Review of a minibinder against a secreted Nocardiaceae protein

The target was a secreted protein from Nocardiaceae, and the sequence used may represent one domain of it.

Target sequence: MLVVPLLLGVGAGTAVASPQTTLLQIPVVTGFQIAPGAVPGGLFQTIPIQATVGEEPGVLKISAANIAPYADQYPYRSLGVSFRNLDVGLRGTASLRHWQDNPNPDPADGVPPTRNEQLPPQVTLPTGVGWVSVTVTHYRDYGNGAPYADTLIAGQGLIYVP

Starting binder, 87 residues: MKLKLKGYLYPYPKDPDKYIYYARLSLLDDGEEEEDTPNHMESDVIIANEEELKEVKEQAIKVGKEAKKFVKDYFPEEKNFKLIIEL

Co-folded model of the target and the binder:
């Protein structure tokens, strides 16, 4: 028995003029932290991924649901989004950050921002209309080479984009 | 398929009472070894004394259990999934 068919009634009544935000079926594992004392962000870290559709035809917006407060490790981390429109074969990628801006920036420090500090907190993807497969991968980037995946389990979802 | 949590401990050169420690969590298919899997993540490296290491290893066990719960919650078809701990 599929509980999923109950969602069909919701789509029929709400598609006109109203954007819809859902979560990807699999949240992204973003790492783990161990340290003496308190561990901000928790020991095992996952982030639900929001998918917004209906703002424009064939456009998907991706963002992290629980944007973490700024901490020193986050400028070296990012999320990579990969999509594939299963109906028409269109593919694409984008990068975003899953953490909040530094509330106390000090421009007099002379320390240049990392590449990840330039990333947006959400991305808008021209996927086209159809069923879109989304994968979200956690990356580390220390600026001395290409970003590398630091992923136990990627975020994953299948979303209809009207 | 299994989840493996492994600790790495090294002497800290600047202080003989301290150690360099980190842990790695790997997702392994049958017959796959840690060096072969792209599905892994590591903790940050810490520098800790013996008492702090005990606390950190207890935290790592909790991480492994939370990761196992995550797999059970989101991939329920994995019936023989297990967690291996080598801290």
């Amino acid at each position: 028995m599929l509980v999923v068919p109950l969602l069909l009634g919701v789509g029929a009544g709400t598609a006109v003029a109203s954007p819809q935000t859902t979560l990807l079926q699999i949240p992204v594992v973003t790492g783990f932290q161990i340290a003496p004392g308190a561990v901000p962000g928790g020991l095992f870290q996952t982030i639900p991924i929001q998918a917004t559709v209906g703002e424009e035809p064939g456009v998907l917006k991706i963002s992290a649901a629980n944007i973490a407060p700024y901490a020193d490790q986050y400028p070296y981390r990012s999320l990579g989004v990969s999509f594939r429109n299963l109906d028409v074969g269109l593919r694409g990628t984008a990068s975003l950050r899953h953490w909040q801006d530094n509330p106390n920036p000090d421009p007099a420090d002379g320390v240049p921002p990392t590449r990840n500090e330039q990333l947006p907190p959400q991305v808008t993807l021209p996927t086209g209309v159809g069923w879109v497969s989304v994968t979200v991968t956690h990356y580390r980037d220390y600026g001395n080479g290409a970003p590398y995946a630091d992923t136990l389990i990627a975020g994953q979802g299948l979303i209809y984009v009207p | 398929m299994k989840l493996k949590l492994k600790g790495y401990l090294y002497p800290y050169p600047k202080d003989p009472d301290k150690y360099i420690y980190y842990a790695r969590l790997s997702l392994l298919d049958d017959g796959e070894e840690e060096e072969d899997t792209p599905n892994h993540m590591e903790s940050d490296v810490i520098i800790a004394n013996e008492e702090e290491l005990k606390e950190v290893k207890e935290q790592a066990i909790k991480v492994g259990k939370e990761a196992k719960k995550f797999v059970k919650d989101y991939f329920p078809e994995e019936k023989n999934f297990k967690l291996i701990i080598e801290l």

The site was largely hydrophobic. It took in the target's stretch from I26 to G37, the loop residues L43 and F44, and a strand running from T151 to I153, with R140 and D150 adding charge. The binder met it with strands, loops and a helix. All structures and outcomes here were predicted computationally, and none was checked by experiment. Each design made one replacement in the baseline, meaning the best binder up to that point.

1. The variant with Y to R at position 74 was predicted to bind the target worse. In the binder's helix, Y74 had rested against the target's I26 and P27. Arginine hardly reached either, and the binder's F75 also lost its contact with I26. A flexible, charged side chain was probably a poor substitute for a ring on this nonpolar patch. The starting binder remained the baseline.

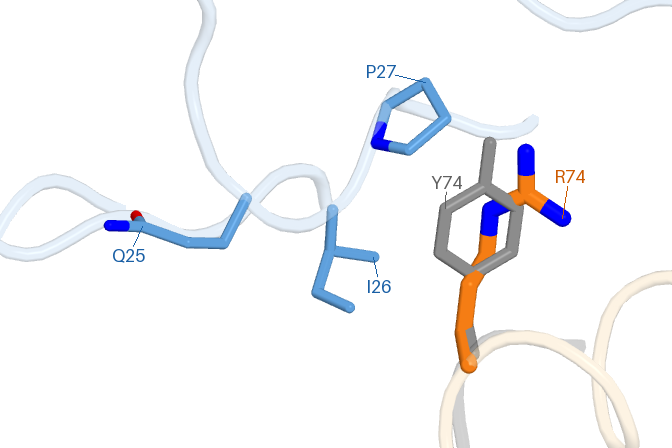
Y to R at position 74, with the old side chain in gray, the new one in orange and the target's Q25, I26 and P27 in blue. These views use one predicted model apiece and draw its polar contacts as dashes; a bond that most other predictions lack is treated as absent in the text.

2. As a variant of the baseline, S to T at position 26 was an equally effective binder in the model. Both side chains, on the second strand, only grazed the target's L152, so the added methyl group apparently had little to engage. A salt bridge between binder D44 and target R77 disappeared at no evident cost. The replacement was not kept.

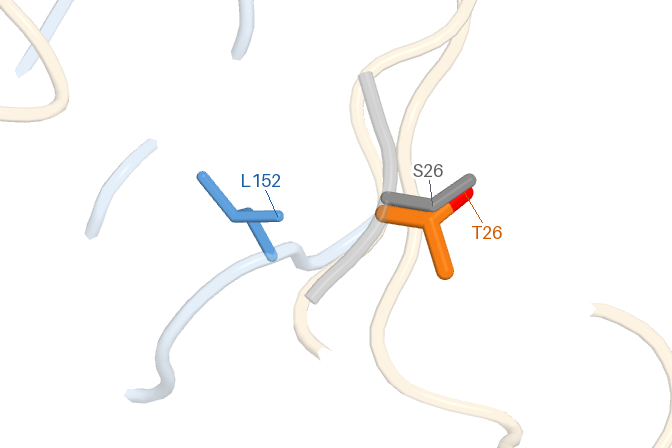
S to T at position 26, beside the target's L152.

3. Introducing H to R at position 40 left the binder's predicted affinity about the same. This third-strand residue formed a backbone-to-backbone hydrogen bond with the target's T151 both before and after. Such a bond does not involve the side chain, which may explain the tolerance. The baseline kept H40.

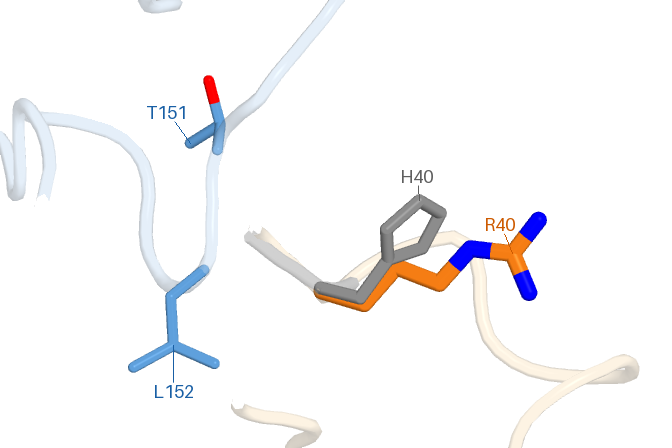
H to R at position 40, with the target's T151 and L152.

4. Built into the baseline, E to D at position 42 preserved modelled binding. On the third strand, E42 had made a backbone hydrogen bond with the target's R140, whereas the shorter aspartate only brushed R140 and F32. Binder L3 left target L152, and binder D44 lost its salt bridge to target R77. A new backbone hydrogen bond between binder P38 and target T151 may have compensated. The baseline was unchanged.

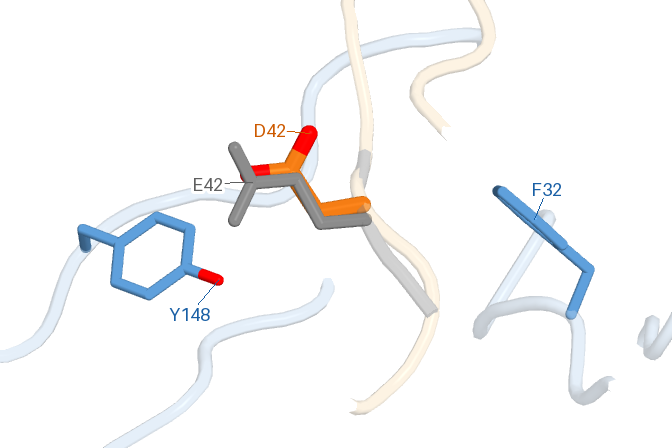
E to D at position 42, with the target's F32 and Y148.

5. The model suggested that F to L at position 75 had little effect on recognition of the target. This loop phenylalanine had lain against the target's I26 and I153, while leucine kept only a marginal contact with I153. Binder D44 also lost its hydrogen bond to target Q33. New contacts from binder L5 to target F32 and from binder V63 to target F44 possibly balanced these losses. F75 was retained.

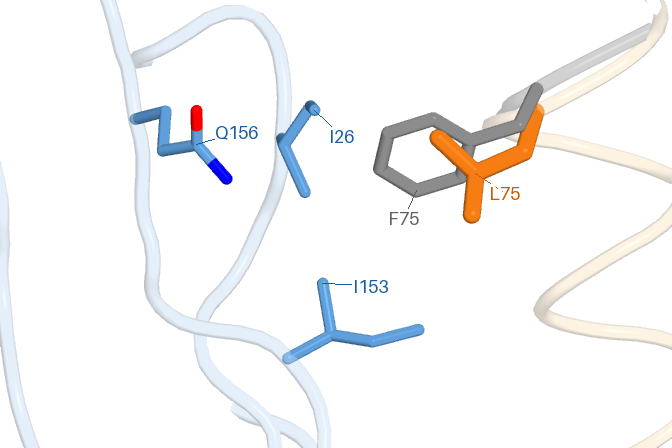
F to L at position 75, with the target's I26, I153 and Q156.

6. The design with P to E at position 38 was predicted to bind about as well as the baseline. Either residue sat in a loop at the fringe of the target's T151, where neither rigidity nor charge seemed to matter much. The salt bridge from binder D44 to target R77 again dropped out. The replacement was not carried forward.

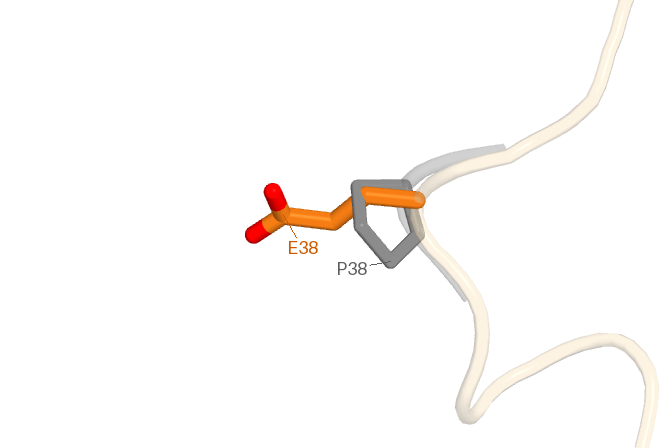
P to E at position 38, with no target residue near enough to be drawn.

7. Introducing D to N at position 44 raised the binder's predicted affinity. The loop aspartate had hydrogen-bonded to the target's Q33 and formed salt bridges with its R77 and R140. Asparagine gave up the bridges, settled against Q33 and hydrogen-bonded to the backbone of target I34. The binder's L5, M41 and I46 gained contacts with the target's F32, T30 and I34, respectively. An amide can donate a hydrogen bond where a carboxylate cannot, and this, with the closer packing, plausibly outweighed the lost charge pairing. This design became the baseline.

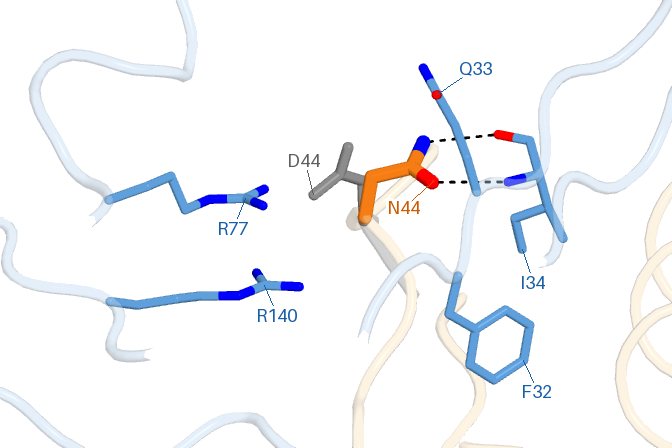
D to N at position 44, with the target's F32, Q33, I34, R77 and R140.

8. As a variant of the new baseline, F to L at position 70 was a stronger binder in the prediction. From the helix, phenylalanine had spanned the target's P27, V29, F44, T46 and I153, of which leucine kept only V29 and F44. Binder Q59 and A67 also lost their packing against target I34 and F44, respectively. The smaller side chain may have fitted more easily, but the contacts did not explain the gain. L70 joined N44 in the baseline.

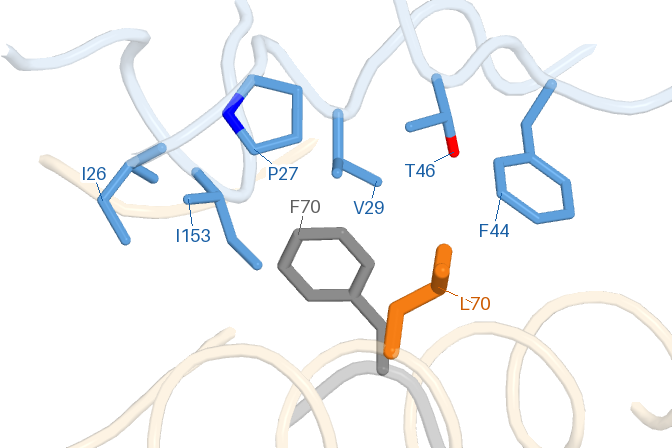
F to L at position 70, with the target's I26, P27, V29, F44, T46 and I153.

9. Placed in that baseline, E to D at position 52 preserved computed binding. Both acids lay against the target's P36 from the helix, so the extra length of glutamate seemed unnecessary. The hydrogen bond to the backbone of target I34 passed from binder N44 to binder S43. Among other shifts, binder L25 left target F32 and binder E42 approached the like-charged target D150, with no clear net effect. E52 stayed.

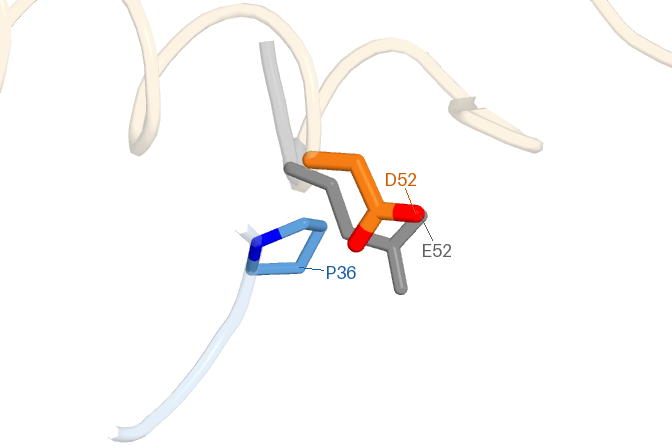
E to D at position 52, beside the target's P36.

10. The model suggested that I to V at position 46 made little difference to recognition. On the fourth strand, isoleucine had touched the target's I34, and valine held that contact while adding one with P36. Both are branched and nonpolar, and they appeared to serve equally well here. The baseline kept I46.

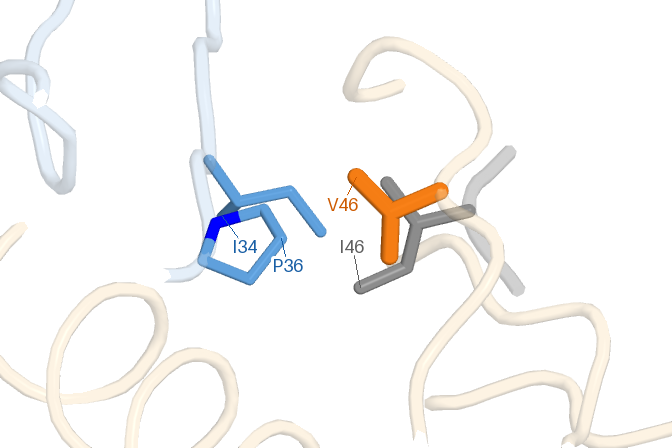
I to V at position 46, with the target's I34 and P36.

11. The variant with Q to H at position 59 was predicted to bind worse. The helix glutamine had hydrogen-bonded to the target's backbone at A35 and G37 and leaned on its L43. Histidine kept all of this and added packing against target G37 and V39, although binder N44 no longer packed against target I34. The contacts gave no clear reason for the decline, though a rigid ring may have suited this loop less than a flexible amide. Q59 was retained.

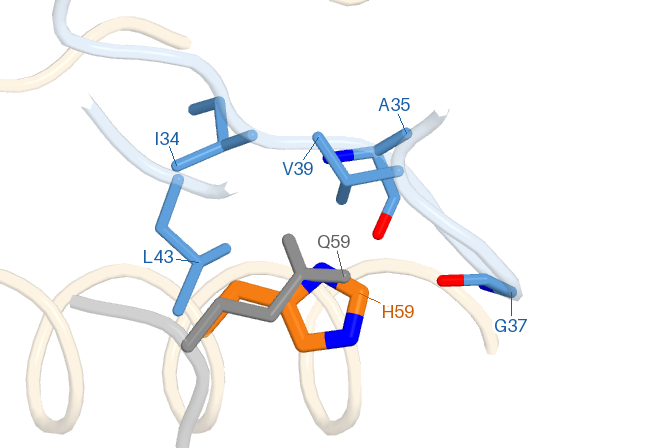
Q to H at position 59, with the target's I34, A35, G37, V39 and L43.

12. Compared with the baseline, M to A at position 41 gave a far weaker binder in the model. Methionine had reached from the third strand to the target's T30, F32, F44 and L152, but alanine reached only T30. The binder's L5 and L25 also lost contact with target F32. Shortening the side chain probably left a hollow in the hydrophobic center, which new contacts from binder Q59 and A67 could not offset. The design was set aside.

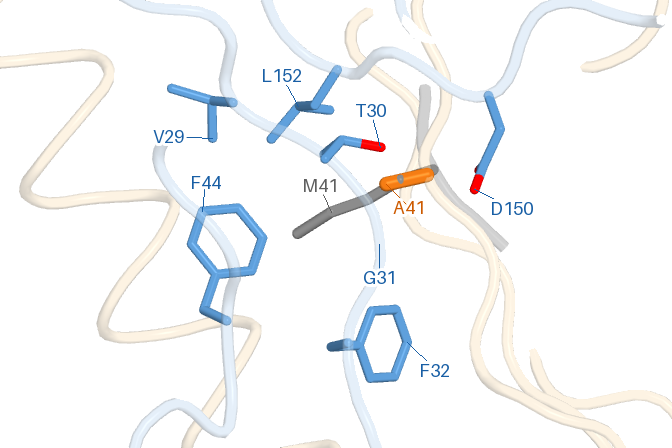
M to A at position 41, with the target's V29, T30, G31, F32, F44, D150 and L152.

13. Introducing A to L at position 23 sharply lowered predicted affinity. This second-strand alanine had sat against the target's F32. Leucine touched both F32 and I34, but binder L5 lost its contact with the former, and binder Y21 and N44 lost their packing against the latter. The larger side chain seemed to crowd its neighbors away from a surface they already covered well. The baseline kept A23.

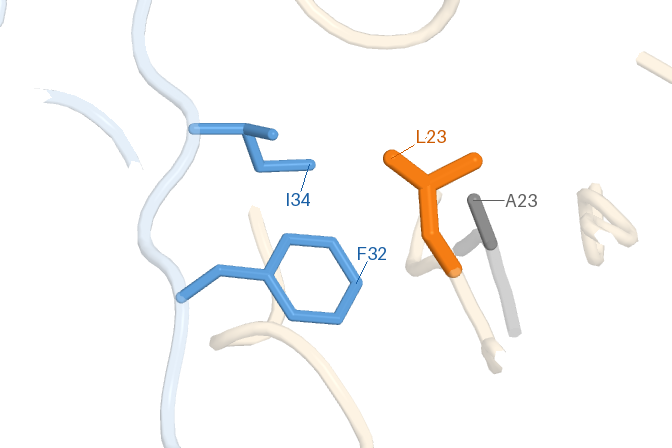
A to L at position 23, with the target's F32 and I34.

14. Built into the baseline, L to N at position 25 loosened modelled binding. Leucine, on the second strand, had nestled against the target's F32 and L152, which asparagine only skimmed. No other contact changed, so the likely cause was local: a polar amide of similar size could not supply the same hydrophobic packing. The replacement was dropped.

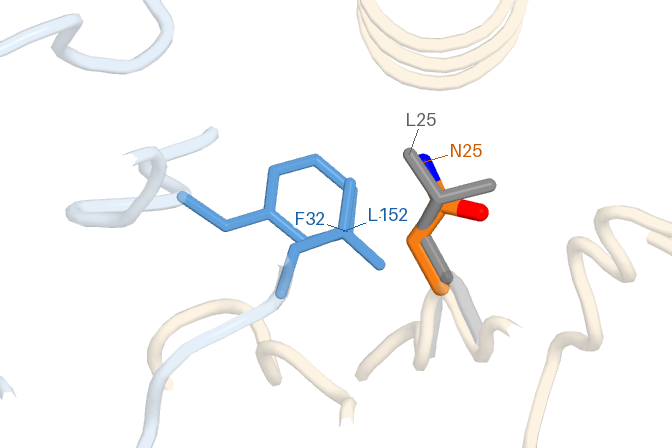
L to N at position 25, with the target's F32 and L152.

15. The model suggested that L to Y at position 27 left recognition much as it was. Farther along the second strand, leucine had made only glancing contact with the target's L152 and I153, and tyrosine did so with L152 alone. Binder N44 lost its packing against target I34 without evident penalty. Position 27 appeared peripheral enough to accept a ring, and the baseline was unchanged.

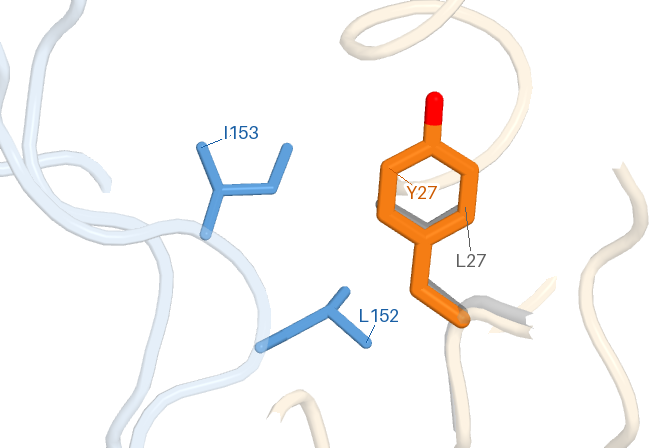
L to Y at position 27, with the target's L152 and I153.

16. The design with L to F at position 3 was predicted to bind about as well as the baseline. The first-strand leucine had rested on the target's L152, which phenylalanine scarcely met. Across the interface, binder Q59 shifted from target G37 and L43 to G41 and G42, binder K62 left target L43, and binder I46 gained target P36. These changes seemed to cancel out, and L3 stayed.

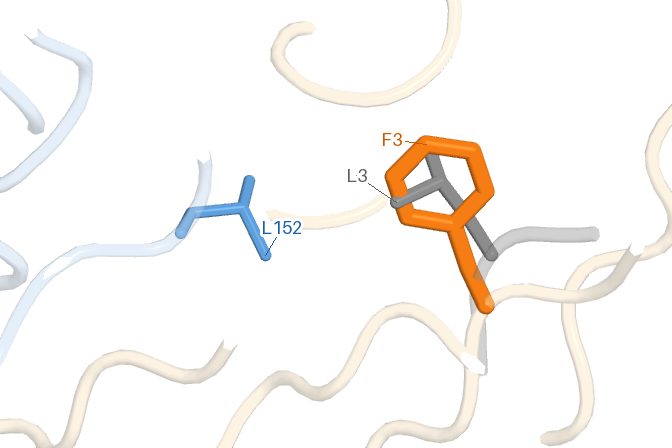
L to F at position 3, beside the target's L152.

17. As a variant of the baseline, L to K at position 25 was predicted to be a far weaker binder. Leucine had contacted the target's F32 and L152, but the lysine design could not be placed reliably on the target, so its contacts were unknown. Burying a charge among nonpolar residues is costly, and together with the asparagine result this suggested a need for a hydrophobic side chain. L25 was retained.

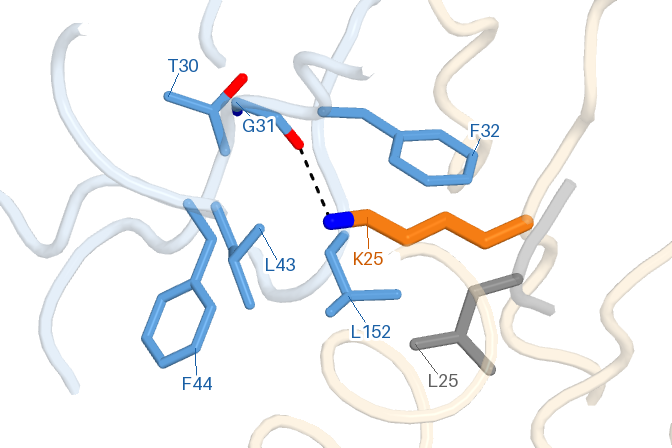
L to K at position 25, with the target's T30, G31, F32, L43, F44 and L152.

18. Introducing N to E at position 39 kept predicted affinity about level. Both loop residues lay at the margin of the target's T151 and L152, and no other contact changed. The added charge could presumably stay in water. The replacement was not adopted.

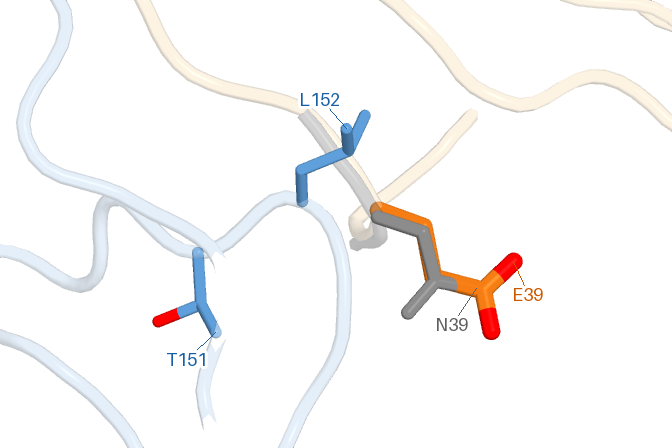
N to E at position 39, with the target's T151 and L152.

The best binder overall was design 8, carrying D to N at position 44 and F to L at position 70. It was predicted to bind far better than the starting binder, and its interface was modelled with confidence.

Final sequence: MKLKLKGYLYPYPKDPDKYIYYARLSLLDDGEEEEDTPNHMESNVIIANEEELKEVKEQAIKVGKEAKKLVKDYFPEEKNFKLIIEL

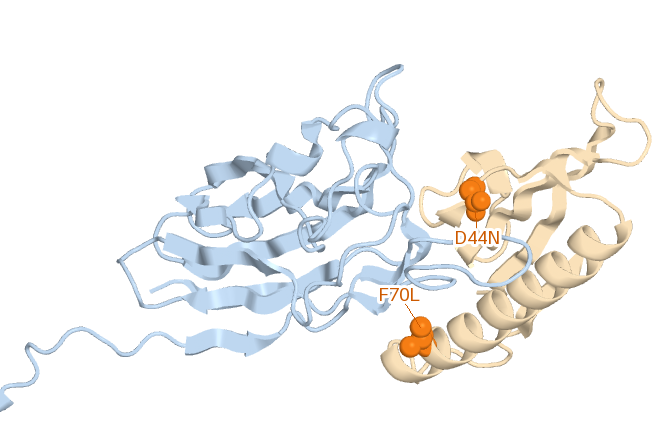
The final complex, with the target in pale blue, the binder in pale orange and the binder's changed side chains, N44 and L70, as orange spheres.

The predictions favored a closely fitted hydrophobic surface around the target's F32, F44 and L152. On the binder, that meant a long nonpolar side chain at position 41, a nonpolar one at 25 and a small one at 23. In the helix, leucine was preferred to phenylalanine at 70, and tyrosine to arginine at 74, facing the target's I26 and P27.

Along the target's loop from Q33 to G37, the predictions favored neutral amides at binder positions 44 and 59, both hydrogen-bonding to the target's backbone. Binder positions 3, 26, 27, 38, 39, 40, 42, 46, 52 and 75 each tolerated the one replacement tried, without gain. Neither salt bridges nor additional contacts were a dependable sign of stronger predicted binding. The changes to avoid most were cutting the binder's M41 back to a small residue, adding bulk at its A23, and putting a polar or, especially, a charged group in place of its L25.